# Changing a minibinder against a DUF4892 domain-containing protein

The target, a DUF4892 domain-containing protein from a Gammaproteobacteria bacterium: MSKLIKALIFFVAALSFPVHGDVGQLDSFPGAELKDKSTEPARSHMLVLGALEKVDRELRPENYKILSAKKSSYTYYLPEARQTSEVFEYYLNQLETIGDIEFDCKGRACGSSSYWANKIFNNAVLYGPEQFQNYAVFRTSSGWWTVYIGQRATRKIYAHLNHYLVDQKADEERI

The starting 71-residue binder: QERSEEFLRDILRQLRAIVDMEGPLSDEKARQYFERTIAAARQEPGGGEITEEDYQQLREEFERMVEEARQ

The site spans the target's helical residues Ser114, Tyr115, Asn118, Lys119, Ala124 and Val125, strand residues including Tyr77, Arg152 and Lys156, and loop residues including Asn122, Tyr127, Ala153 and Thr154. The binder meets it with its first two helices and the following loop.

All structures and binding changes here are computed, with none confirmed by experiment. Each mutant is compared with the parent, the best design so far.

## Y33W + A40G

What happens when helix 2 gets a larger ring at 33 and glycine at 40? The mutant is predicted to bind much more weakly, with no reliable pose. In the parent, Tyr33 rests on the target's Asn118, and Ala40 on its Ala124 and Val125. Tryptophan may crowd, while glycine removes a packing methyl and can loosen a helix; either could be responsible.

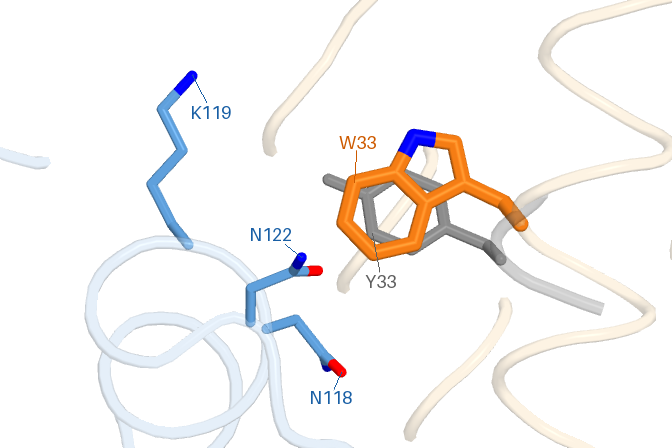
Y33W near Asn118, Lys119 and Asn122, with the old side chain gray, the new one orange and target residues blue. Throughout, dashed lines are the polar contacts of just the one model drawn; the description keeps to bonds found in a majority of the models.

## E22K

How does a charge reversal in helix 1 fare? It comes out far behind in the prediction. Glu22 forms a salt bridge with the target's Lys119, so lysine probably turns attraction into repulsion, though the mutant's placement is uncertain.

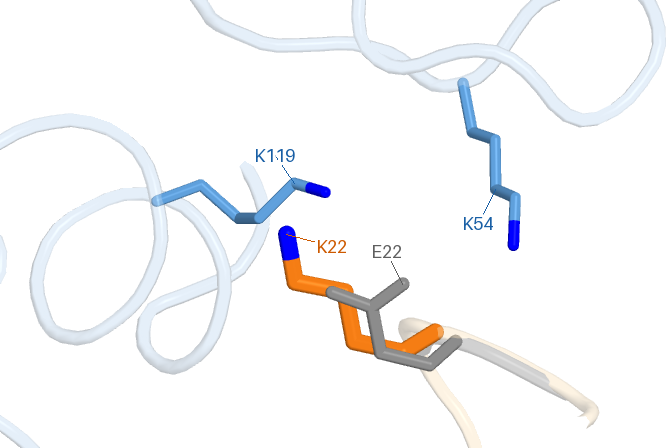
E22K, laid onto the parent's pose, near target Lys54 and Lys119.

## Y33F

What if Tyr33 loses its hydroxyl? Weaker binding is predicted. Phenylalanine only grazes the target's Asn118, and the binder's Gln14 loses its hydrogen bond to target Arg152. Tyrosine may sit better against this polar surface.

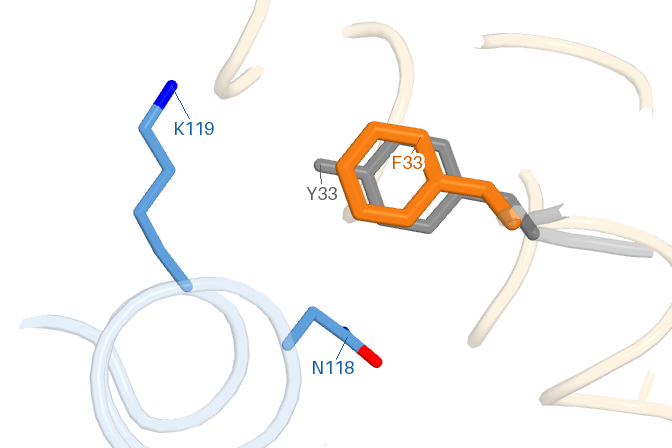
Y33F beside target Asn118 and Lys119.

## M21W

What does tryptophan do at 21 in helix 1? The mutant is predicted to bind more tightly and becomes the parent. Trp21 keeps methionine's packing on the target's Ser114, Tyr115 and Lys119, reaches Leu59, and hydrogen-bonds to Ser114. A broad ring with an NH donor seems to suit this partly polar patch, even though the binder's Gln14 loses its bond to target Arg152.

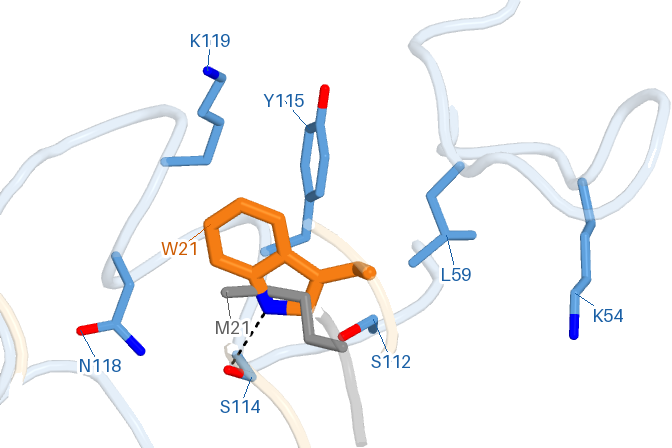
M21W among target Leu59, Ser114, Tyr115, Asn118 and Lys119.

## F7H + E44D

How do histidine in helix 1 and a shorter acid in the loop fare together? They come out ahead in the prediction and join Trp21 in the parent. Neither residue at 7 touches the target steadily. Asp44 keeps the salt bridge to target Arg152 and the hydrogen bond and packing with Thr154, but stops packing on Arg152 and Lys156. The contacts do not explain the gain, and neither change can be credited alone.

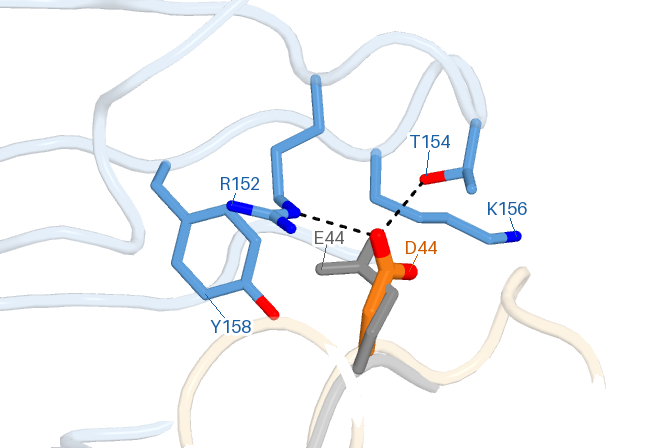
E44D near target Arg152, Thr154, Lys156 and Tyr158.

## D10Y + Y33L

What follows from adding a ring in helix 1 and removing one in helix 2? Predicted binding is much weaker, and no dependable pose emerges. Asp10 lies against the target's Ala153, where tyrosine may be too bulky. Leucine may also be a poor substitute for Tyr33's flat ring on target Asn118.

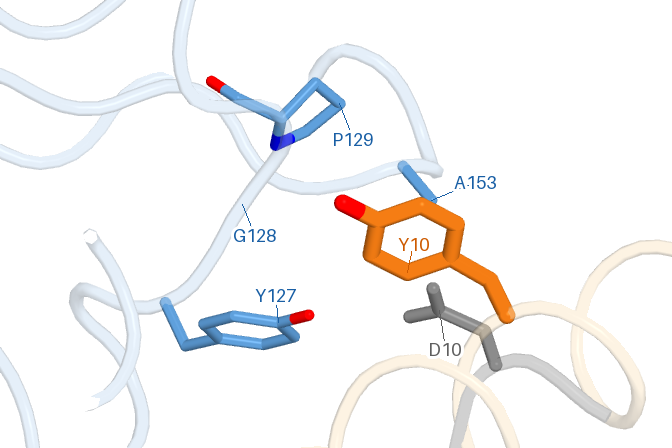
D10Y near target Tyr127, Pro129 and Ala153.

## R36Q + P45N

What if helix 2 and the loop each take an amide? The mutant falls far behind in the prediction. Arg36's hydrogen bond to the target's Asn122 gives way to glancing contacts with Asn122 and Ala124. Pro45 packs on target Tyr77 and Lys156, whereas asparagine just brushes Lys156. These losses apparently outweigh a new salt bridge from the binder's Asp44 to Lys156.

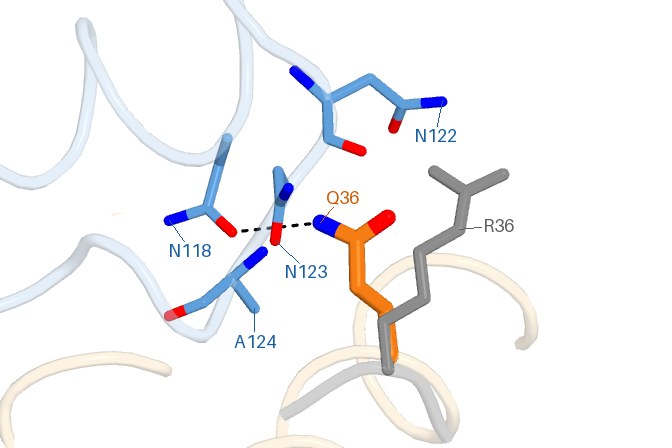
R36Q near target Asn118, Asn122 and Ala124.

## Y33N + A41E

How does helix 2 take an amide at 33 and an acid at 41? This pair is predicted to bind much more weakly. Glu41 forms a salt bridge with the target's Arg152, which alanine hardly reaches, and the binder's Arg36 gains packing on target Ala124. However, Asn33 has no steady contact, Trp21 loses its bond to target Ser114, and Pro45 leaves target Lys156. The binder may have shifted at a net cost.

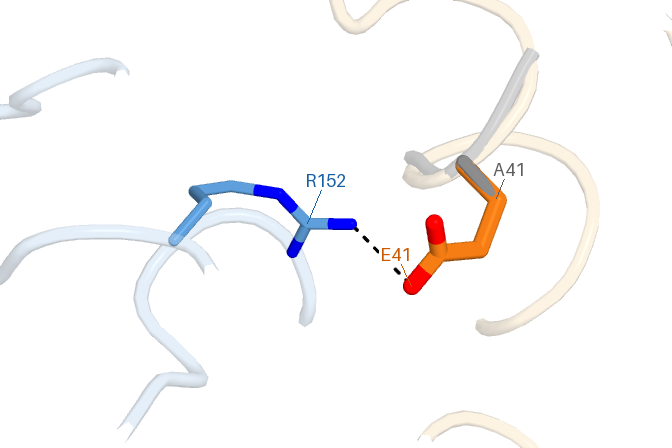
A41E beside target Arg152.

## A40Y

What does an aromatic ring do at 40 in helix 2? It puts the mutant far behind in the prediction, without a trustworthy pose. Alanine's methyl sits against the target's Ala124 and Val125, probably leaving too little room for tyrosine.

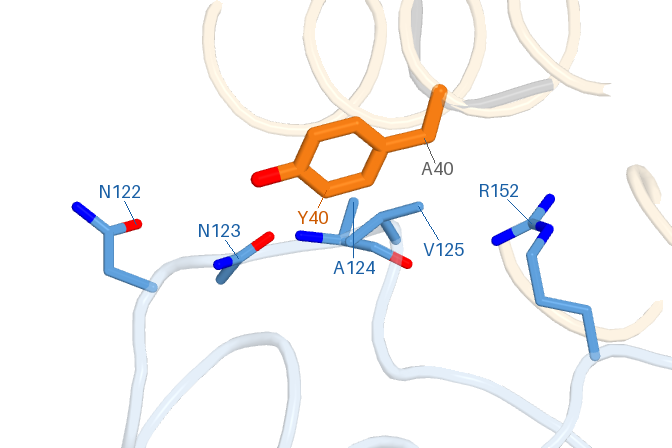
A40Y, laid onto the parent's pose, near target Asn122, Ala124, Val125 and Arg152.

## D10E + D44G

What if one aspartate grows and another becomes glycine? Much weaker binding is predicted, and the placement is unresolved. Glycine cannot supply Asp44's side-chain links to the target's Arg152 and Thr154. That is a plausible cause, but the longer Glu10 might also fit poorly by target Ala153.

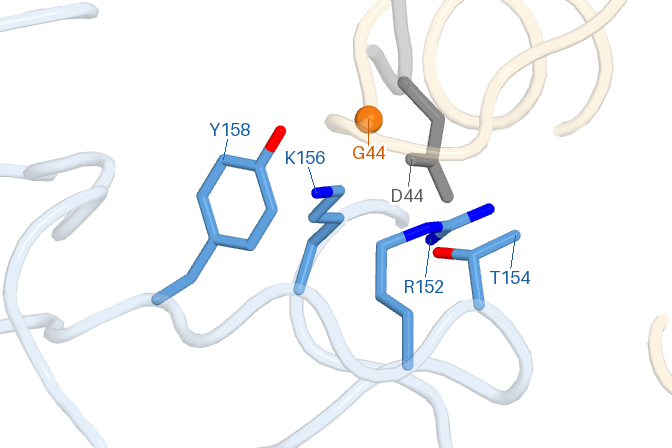
D44G, laid onto the parent's pose, near target Arg152, Thr154 and Lys156.

## G46P

How does the loop respond to proline at 46? The mutant comes out far behind in the prediction. Gly46 only skims the target's Thr154 and Lys156, and proline skims just Thr154. Neighboring Pro45 loses its packing on target Tyr77, suggesting that the restricted backbone reshapes the loop.

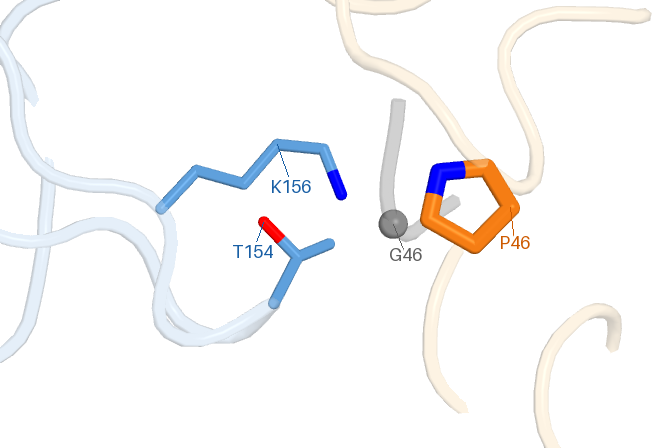
G46P near target Thr154 and Lys156.

## Q14F + W21F

What happens with two phenylalanines in helix 1? The binder is predicted to bind much more weakly and has no convincing pose. Phe21 is smaller than tryptophan and lacks a side-chain donor for the target's Ser114. Phe14 replaces a polar residue resting on target Tyr127. Their effects cannot be separated.

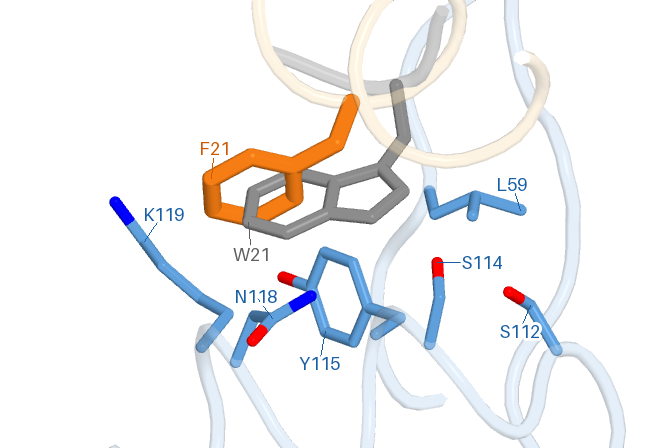
W21F among target Leu59, Ser114, Tyr115, Asn118 and Lys119.

## Y33F

How does phenylalanine at 33 fare in the current parent? It again comes out behind in the prediction. This time the ring still packs on the target's Asn118, so the contacts leave the loss unexplained. The hydroxyl appears to matter even without an identified hydrogen bond to the target.

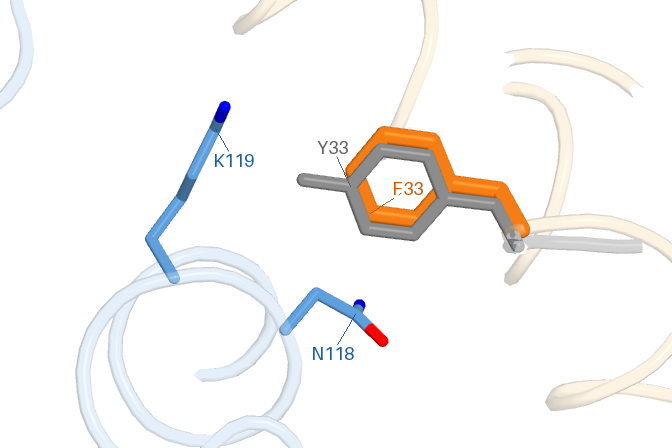
Y33F next to target Asn118 and Lys119.

## D44S

What does serine do at loop position 44? Binding is predicted to be much weaker, with the pose left uncertain. Serine could still hydrogen-bond, but it cannot replace aspartate's salt bridge to the target's Arg152. This lone change suggests that the negative charge matters.

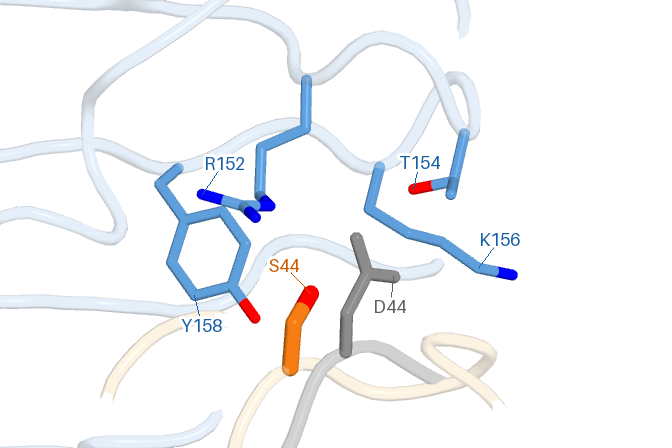
D44S near target Arg152, Thr154 and Lys156.

## Q14M + I18W

What if helix 1 takes methionine at 14 and tryptophan at 18? The prediction places this mutant far behind and finds no secure pose. In the parent, Gln14 lies on the target's Tyr127 and Ile18 on its Asn118. Losing the amide, crowding Asn118, or both could be the cause.

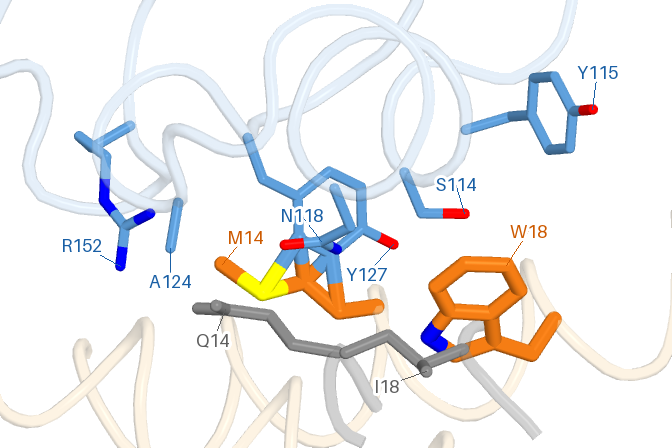
Q14M + I18W near target Tyr115, Asn118, Ala124, Tyr127 and Arg152.

## K29E + R36K

How do an acid at 29 and lysine at 36 affect helix 2? The mutant is predicted to bind more weakly. Position 29 has no steady target contact either way, and Lys36 keeps the hydrogen bond to the target's Asn122. The contacts therefore offer no explanation, and either change could contribute.

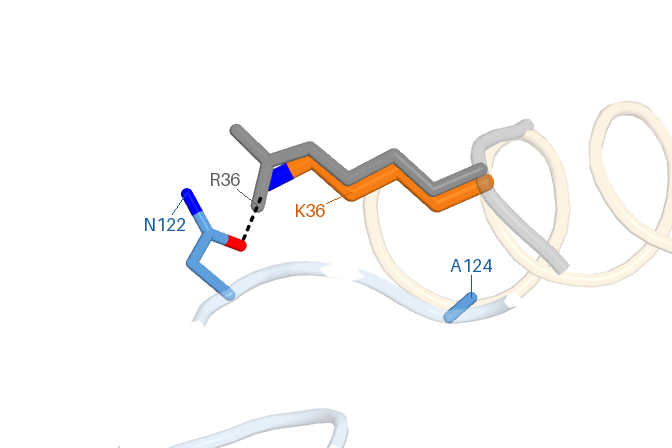
R36K near target Asn122 and Ala124.

## The resulting design

The best design carries F7H + M21W + E44D and is predicted to bind much more tightly than the start, with a confidently modelled interface.

Its sequence: QERSEEHLRDILRQLRAIVDWEGPLSDEKARQYFERTIAAARQDPGGGEITEEDYQQLREEFERMVEEARQ

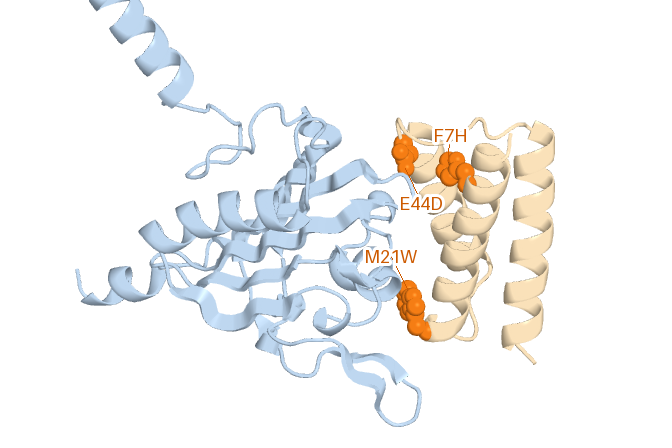
The final complex, with the target pale blue, the binder pale orange and side chains that differ from the start as orange spheres.

## What does this target want from a binder?

The predictions favor tryptophan at binder position 21, covering the target's patch from Leu59 to Lys119 and hydrogen-bonding to Ser114. They also favor tyrosine at 33 against target Asn118, small alanine at 40 against Ala124 and Val125, and an acid at 44 for Arg152 and Thr154.

The binder's Asp10, Gln14, Ile18, Arg36 and Pro45 complete the modelled interface. They are reasonable to keep, although the evidence comes only from paired changes. His7 likewise has no separately established benefit.

The predictions argue against lysine at 22, phenylalanine at 33, bulk at 40, loss of the charge at 44 and proline at 46. They also give little support to adding a salt bridge at the expense of existing packing and hydrogen bonds.